# Tuning a minibinder against a bacterial acetyltransferase

The target is a bacterial acetyltransferase. Its site combines an acidic helical stretch, exposed loops and strands, and several hydrophobic patches.

Target sequence: MTVSIRVAEGEADLALVHAVRREVFIVEQEIPEELEWDDLDATSEHLLAVSPEGTPLGTARLIHGEQALAQTGGIAGRVLLGRLAVVKTARGTGLGAALVRAIEQAGLARGATSLELHAQVRAGGFYERLGYQAEGPVYDDAGIPHRTMVRTF

Starting binder, 77 residues: DEAEELKRKLKSMSVEEFAEFVRRLLREVDDGKSMSRPIVITIVRAFREYDGEEDKELAKEMIREIKKRYNFNRDYI

The predicted pose of the binder on its target:
Amino acid sequence: MTVSIRVAEGEADLALVHAVRREVFIVEQEIPEELEWDDLDATSEHLLAVSPEGTPLGTARLIHGEQALAQTGGIAGRVLLGRLAVVKTARGTGLGAALVRAIEQAGLARGATSLELHAQVRAGGFYERLGYQAEGPVYDDAGIPHRTMVRTF
Amino acid sequence: DEAEELKRKLKSMSVEEFAEFVRRLLREVDDGKSMSRPIVITIVRAFREYDGEEDKELAKEMIREIKKRYNFNRDYI
């Protein structure tokens, strides 16, 4: 099965992005709706992975521009990945890695020189295999250890 | 169970009392105290239950304050 990844454009694509995030984060992970949706969604670029039949299978969010500057304390050329989600049936197929690579390309198209993400420490191996390196200390997020990880292009 | 005790306590608080309680918790978090994911979720859901228009505005403000401190890394692959 060939999965396509594209930049989400228009209301129909955004509805598919939201459907993936609802399924993975709100339903499966039980995150309250109030915490899942935030103001960054309106200024971010969203990637959408779909099956040939049009079924949404995954998404990732690129934070760029002024919001990225705010989140990184002013690091020029730095963009951020977040809200990486792959539906349960598409996990273990390499789609997560493909979405990360697609976010990197979207960032590069905007002139980015590095990509930052905030990973649970348990997930560090996945990102390390993709060329990310831990920067800074381990920190707590709601009782779960996290670390900033960065790839420079 | 800890979350259930918090839910019961909420029923006796005005939104202003609850907001002040949560502000104190968030100051402790800023000083290094950890607060578990179930407790953070319970607090957010409790703010959702206030109905008055002024109460809803304060609740939204408090949810924004919680969001500043908790990203809930959700990457699931």

All structures and binding effects here are predicted by computation, not measured in a laboratory. Each candidate mutates the template, meaning the best binder so far, and its mutations carry forward only if it becomes the new template.

## The binder's tail and helices

Q: If Asn71 to Ser and Asn73 to Ser are made, does the binder lose grip?

A: No, its predicted grip tightens, and this becomes the template. In the C-terminal tail, Ser71 keeps a backbone hydrogen bond to target Asp141 and adds one from its side chain. Ser73 gives up asparagine's packing against target His118, Ala119 and His146 but still bonds to Gln120. Either mutation could be responsible.

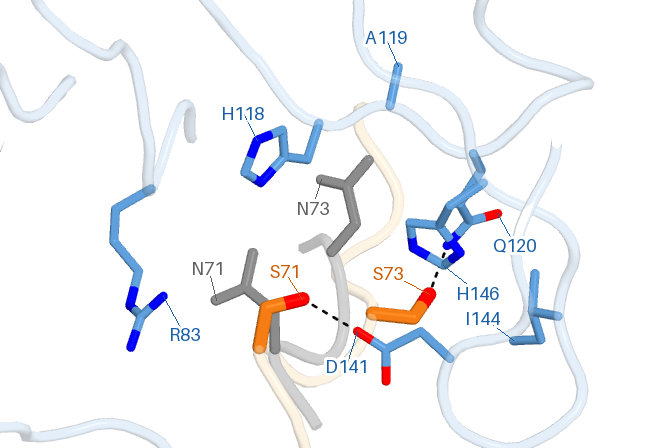
Asn71 to Ser and Asn73 to Ser near target Gln120 and Asp141, with old side chains gray, new ones orange and target residues blue. These views use one predicted model apiece and draw its polar contacts as dashes; the text counts only contacts that most of the models share.

Q: What would you expect from Val44 to Tyr with Arg74 to Phe?

A: Expect much weaker binding, with no reliable placement of the binder. Val44, on helix 3, rests against target Pro32, Glu34 and Leu35, where tyrosine may be too bulky. Phenylalanine cannot reproduce Arg74's salt bridge to target Glu36.

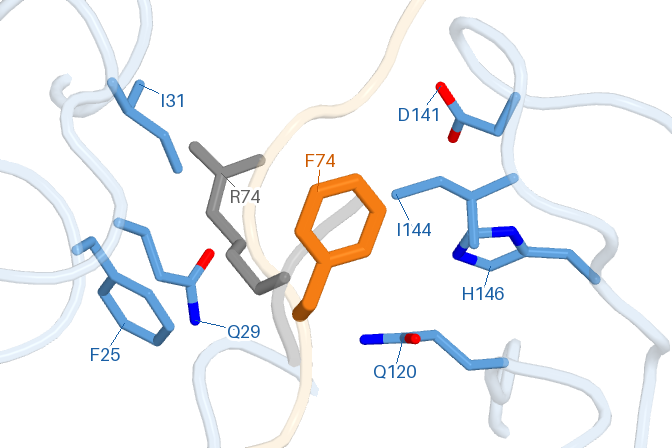
Arg74 to Phe near target Phe25 and Ile31.

Q: Can Lys67 to Glu with Ile77 to Val be regarded as beneficial?

A: No, the pair is predicted to be very detrimental, and the pose is uncertain. Lys67, on helix 4, donates hydrogen bonds to the backbone of target Glu34 and Trp37, which glutamate cannot do. Valine also shortens the terminal side chain that meets target Arg91.

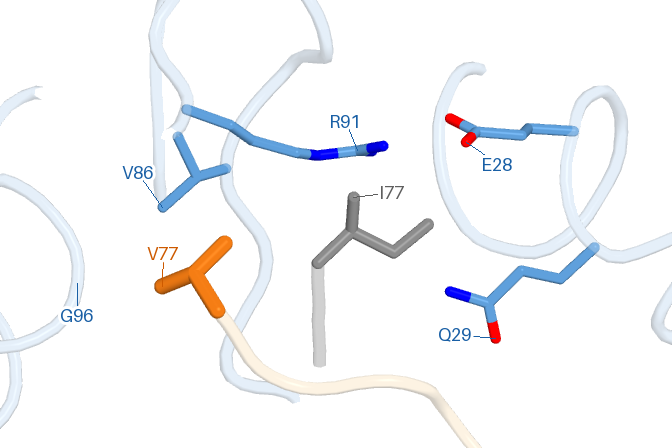
Ile77 to Val near target Val86 and Arg91.

Q: Would Val40 to Glu with Lys67 to Tyr loosen the grip?

A: Yes, the modelled grip loosens greatly, and no dependable pose emerges. Lysine's hydrogen bonds are probably lost again. Val40 only grazes target Leu35, but glutamate there could be repelled by the acidic stretch.

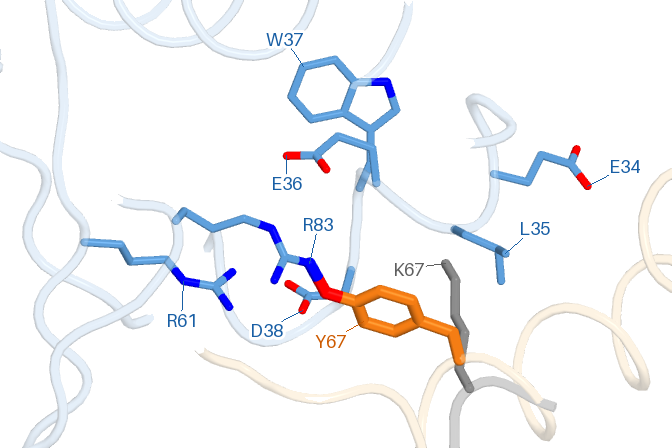
Lys67 to Tyr near target Glu34, Leu35 and Trp37.

Q: What should follow from Met35 to Trp with Arg74 to Tyr?

A: Expect weaker binding, though the binder's placement is unresolved. Loop residue Met35 merely brushes target Ala142 and Gly143. Losing Arg74's salt bridge is a plausible cause, but tryptophan's bulk may contribute.

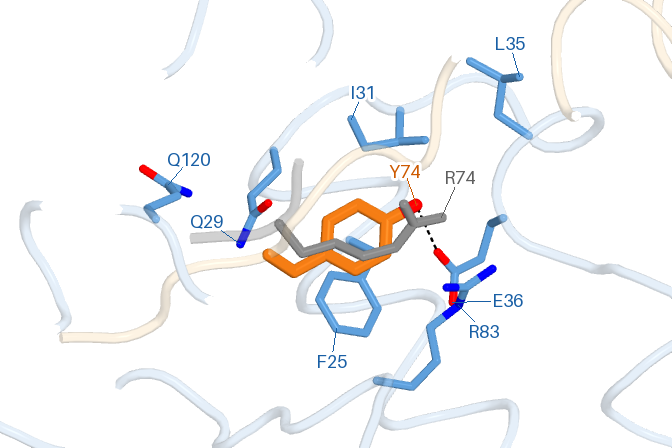
Arg74 to Tyr near target Phe25 and Glu36.

Q: Do Arg45 to Gly and Arg48 to Gln benefit engagement?

A: No, they are computed to be highly detrimental, leaving no trustworthy pose. Arg45 hardly reaches target Glu30, but Arg48 forms a salt bridge with target Glu34. Removing both charges probably reduces attraction, and glycine may destabilize helix 3.

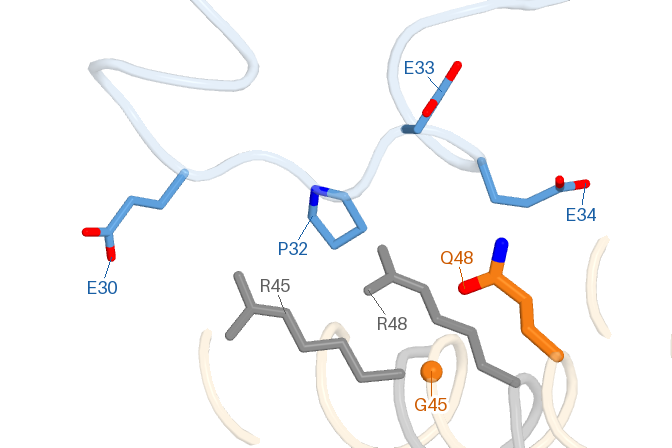
Arg45 to Gly and Arg48 to Gln near target Glu30 and Glu34.

Q: With Ser73 to Gln and Ile77 to Val, does the binder lose grip?

A: Yes, its predicted grip loosens. Gln73 trades serine's hydrogen bond to target Gln120 for packing against His118 and His146. Residue 77 moves from target Arg91 to Leu84, Gly96 and Phe126. More packing need not mean a better design.

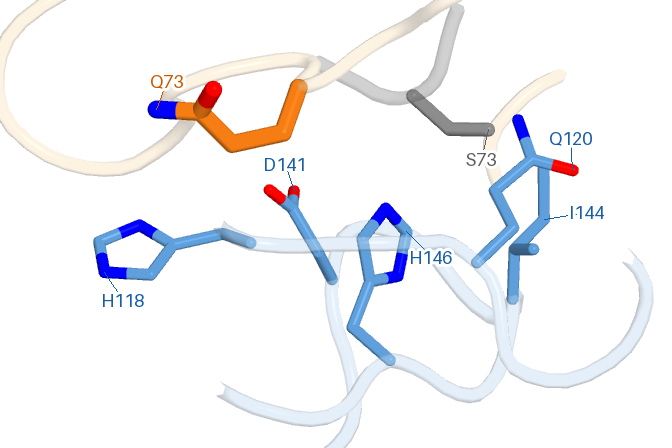
Ser73 to Gln near target His118, Gln120 and His146.

## Around target Ala142

Q: What would you expect from Tyr70 to Phe?

A: Expect stronger binding, probably, so this becomes the template. Both rings lie against target Ala142, and the contacts do not explain the gain. Perhaps this nonpolar spot suits a ring without a hydroxyl.

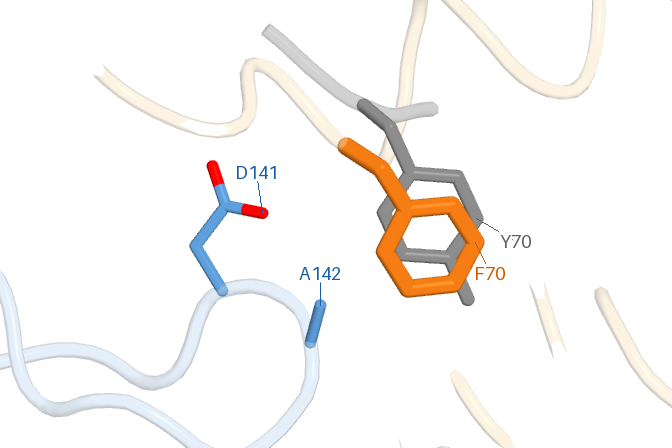
Tyr70 to Phe near target Asp141 and Ala142.

Q: Can Val15 to Ala with Val40 to Ile be considered beneficial?

A: Yes, the pair is predicted to help and joins the template. Residue 15, on helix 2, has no lasting target contact in either form. Ile40 settles against target Ala142, which valine scarcely reaches, making the extra carbon the likelier cause.

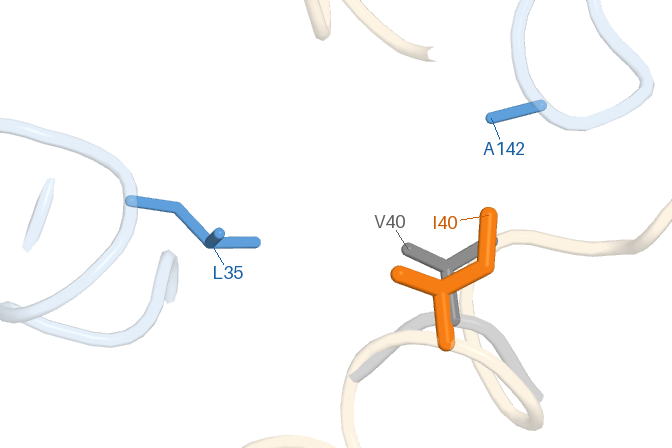
Val40 to Ile near target Leu35 and Ala142.

## The binder's tail and the start of helix 3

Q: Would Tyr76 to Asn cost the binder grip?

A: No, its predicted grip stays about the same, and Tyr76 remains. The ring's packing partners include target Leu84, Val86 and Phe126. Asparagine instead touches target Val24 and Ala85 and hydrogen-bonds to the backbone of Leu84 and Val86, which may compensate.

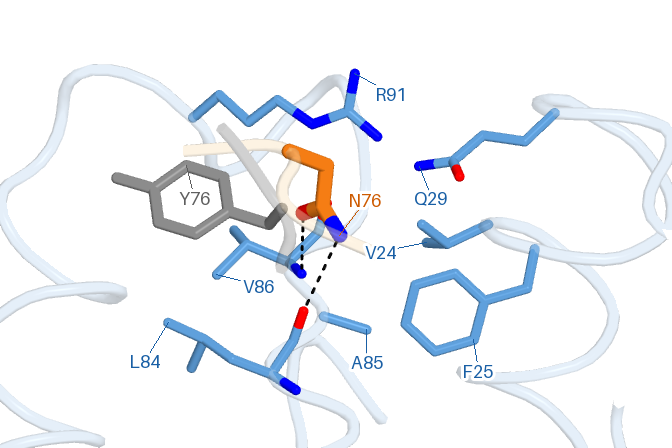
Tyr76 to Asn near target Val24, Leu84 and Val86.

Q: What should follow from Arg37 to Val with Ile40 to Thr?

A: Expect much weaker binding. Val37 keeps the backbone bond to target Ala142 and adds packing there, but Thr40 loses that partner and only skims target Leu35. The smaller, polar residue at 40 is the likelier culprit.

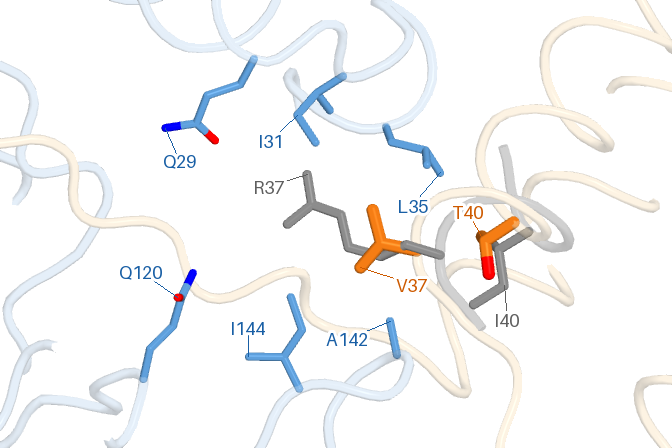
Arg37 to Val and Ile40 to Thr near target Leu35, Ala142 and Ile144.

Q: Are Lys7 to Glu and Ser73 to Gly beneficial?

A: No, they are predicted to be inconsequential, and the template stands. Residue 7, on helix 1, makes no stable target contact either way. Gly73 keeps the backbone bond to target Gln120 and replaces packing against His146 with a backbone bond, suggesting that little side chain is needed.

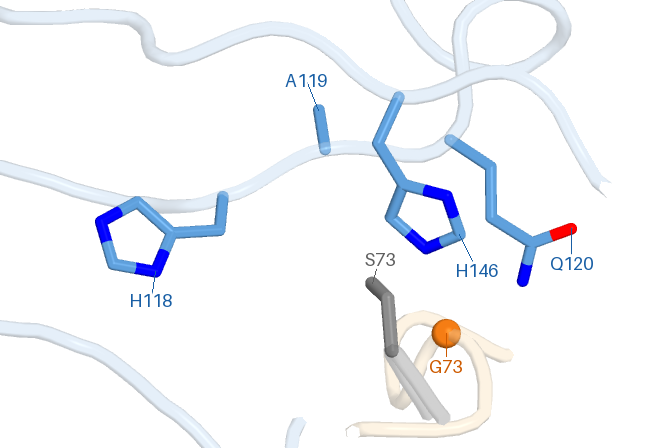
Ser73 to Gly near target Gln120 and His146.

Q: If Ser71 to Gln is made, does the grip loosen?

A: No, the modelled grip is about the same, and Ser71 stays. Glutamine loses the side-chain hydrogen bond to target Asp141 while retaining the backbone one, so serine's extra bond seems dispensable.

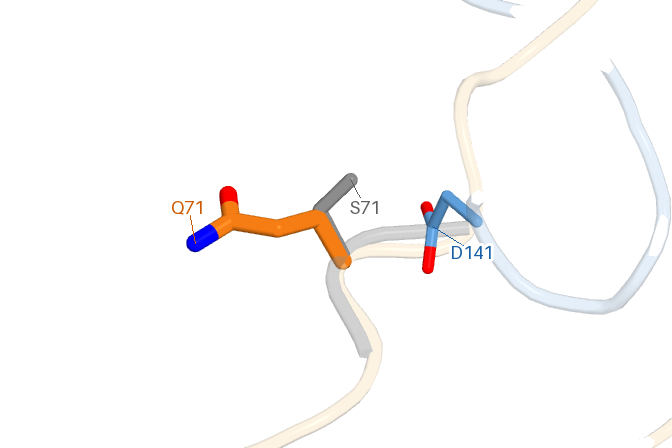
Ser71 to Gln near target Asp141.

Q: What would you expect from Arg74 to Lys?

A: Expect roughly unchanged binding, so Arg74 remains. Lysine loses the bond to target Leu35's backbone but preserves packing against Phe25 and the salt bridge with Glu36. A long, positive side chain appears sufficient.

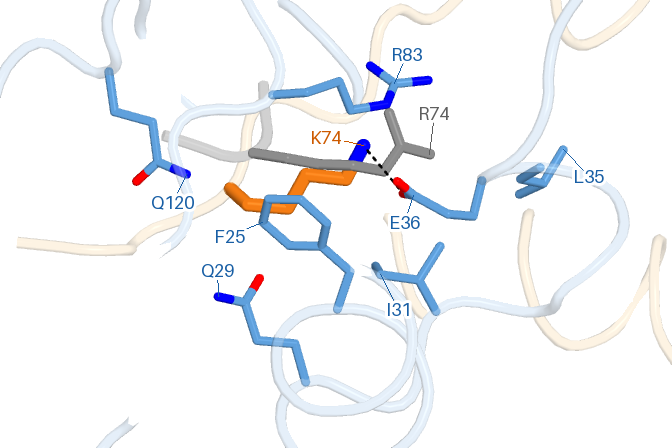
Arg74 to Lys near target Phe25 and Glu36.

Q: Do Met35 to Val and Arg37 to Leu benefit engagement?

A: Yes, they are computed to be beneficial and enter the template. Val35 turns a glancing contact into a backbone hydrogen bond with target Gly143. Leu37 keeps its backbone bond to target Ala142 and shifts its packing there from Ile144. The pair may seat this target loop better.

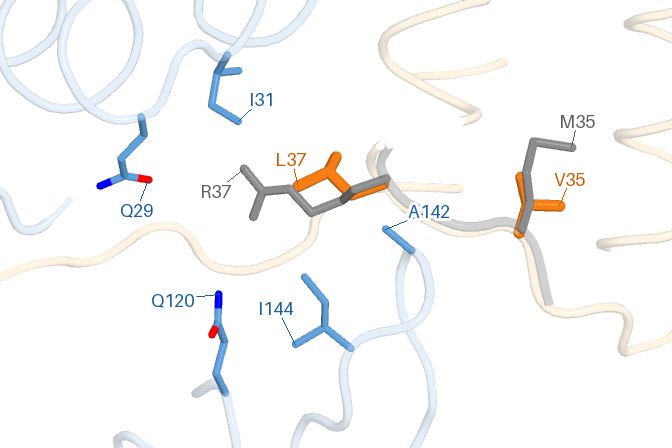
Met35 to Val and Arg37 to Leu near target Ala142 and Ile144.

Q: Would Ile40 to Trp with Arg74 to Val loosen the grip?

A: Yes, the predicted grip loosens. Trp40 still meets target Ala142, but Val74 loses the salt bridge to target Glu36 and hardly reaches Phe25. Lost charge and length are a plausible explanation, though tryptophan may share the blame.

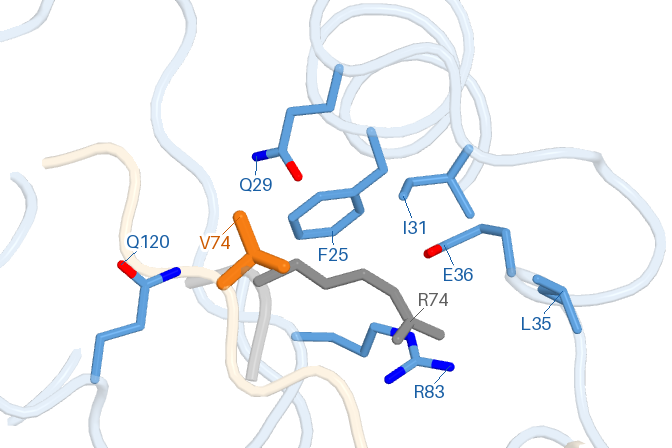
Arg74 to Val near target Phe25 and Glu36.

Q: What would you expect from Leu37 to Glu with Tyr76 to Phe?

A: Expect much weaker binding. Glu37 keeps its contacts with target Ala142, and Phe76 keeps the backbone bonds to target Leu84 and Val86, so the contacts do not explain the drop. Placing a negative charge against nonpolar residues may be costly.

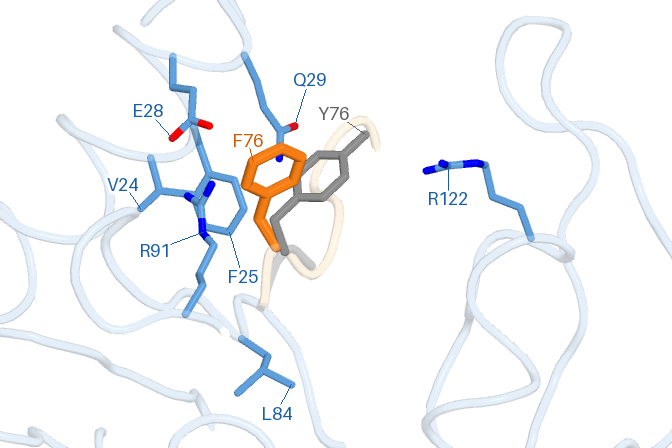
Tyr76 to Phe near target Val24, Glu28 and Arg91.

Q: Can Arg74 to Leu with Tyr76 to Glu be regarded as beneficial?

A: No, the pair is predicted to be detrimental. Leu74 leaves target Phe25 and Glu36 for Gln120 and Ile144. Glu76 keeps its backbone bonds and gains a salt bridge with target Arg91, but sits near the target's negatively charged Glu28. The new ion pair apparently cannot offset these costs.

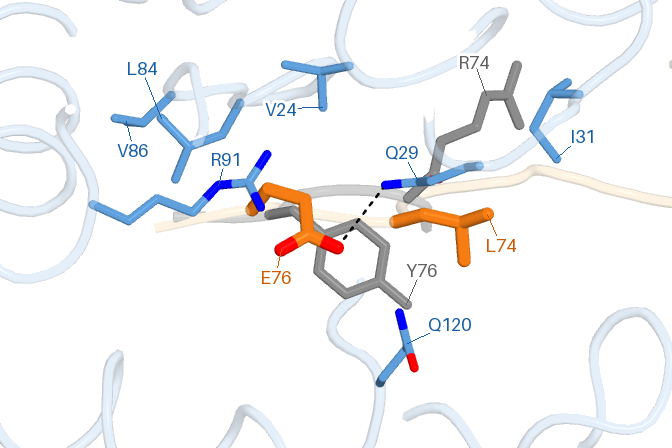
Arg74 to Leu and Tyr76 to Glu near target Gln29, Arg91 and Gln120.

Q: If Leu37 to Arg and Ile77 to Phe are made, does the binder lose grip?

A: Yes, its modelled grip loosens, and the template stands. Arg37 retains the backbone bond to target Ala142 but loses leucine's packing. Phe77 still meets target Leu84, Val86 and Phe126, but no longer Gly96. Either loss could matter.

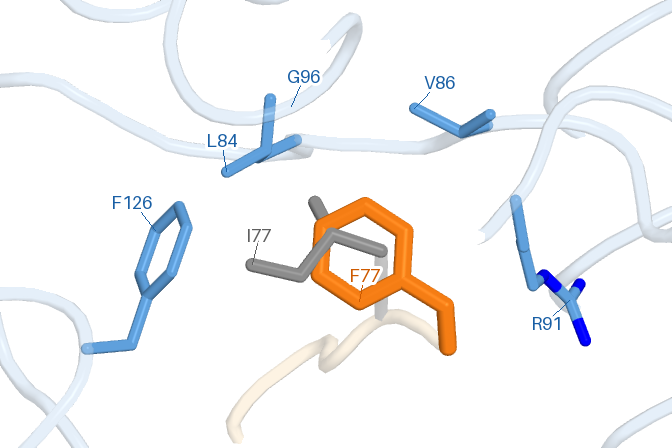
Ile77 to Phe near target Leu84, Gly96 and Phe126.

## The whole interface

The best design carries Val15 to Ala, Met35 to Val, Arg37 to Leu, Val40 to Ile, Tyr70 to Phe, Asn71 to Ser and Asn73 to Ser. It is predicted to bind far better than the start, with a confidently modelled interface.

Final sequence: DEAEELKRKLKSMSAEEFAEFVRRLLREVDDGKSVSLPIIITIVRAFREYDGEEDKELAKEMIREIKKRFSFSRDYI

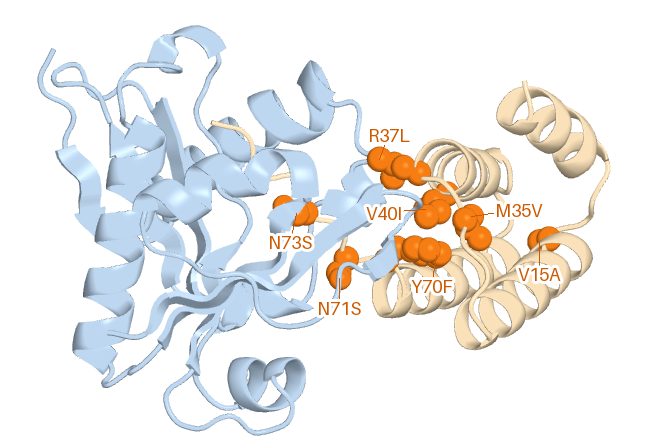
The final complex, with the target pale blue, the binder pale orange and mutated side chains as orange spheres.

The predictions favor nonpolar binder residues around target Ala142, namely Leu37, Ile40 and Phe70, alongside backbone bonds to that loop. Facing the acidic stretch, they favor keeping binder Arg45, Arg48 and Lys67, with arginine or lysine at 74. They also favor a small residue at binder position 73 and keeping isoleucine at 77, while 71 and 76 tolerate some change.

They disfavor removing those positive charges, adding glutamate at binder positions 37 or 40, and placing threonine at 40 or tyrosine at 44. These warnings all come from paired mutations, so individual blame remains an inference.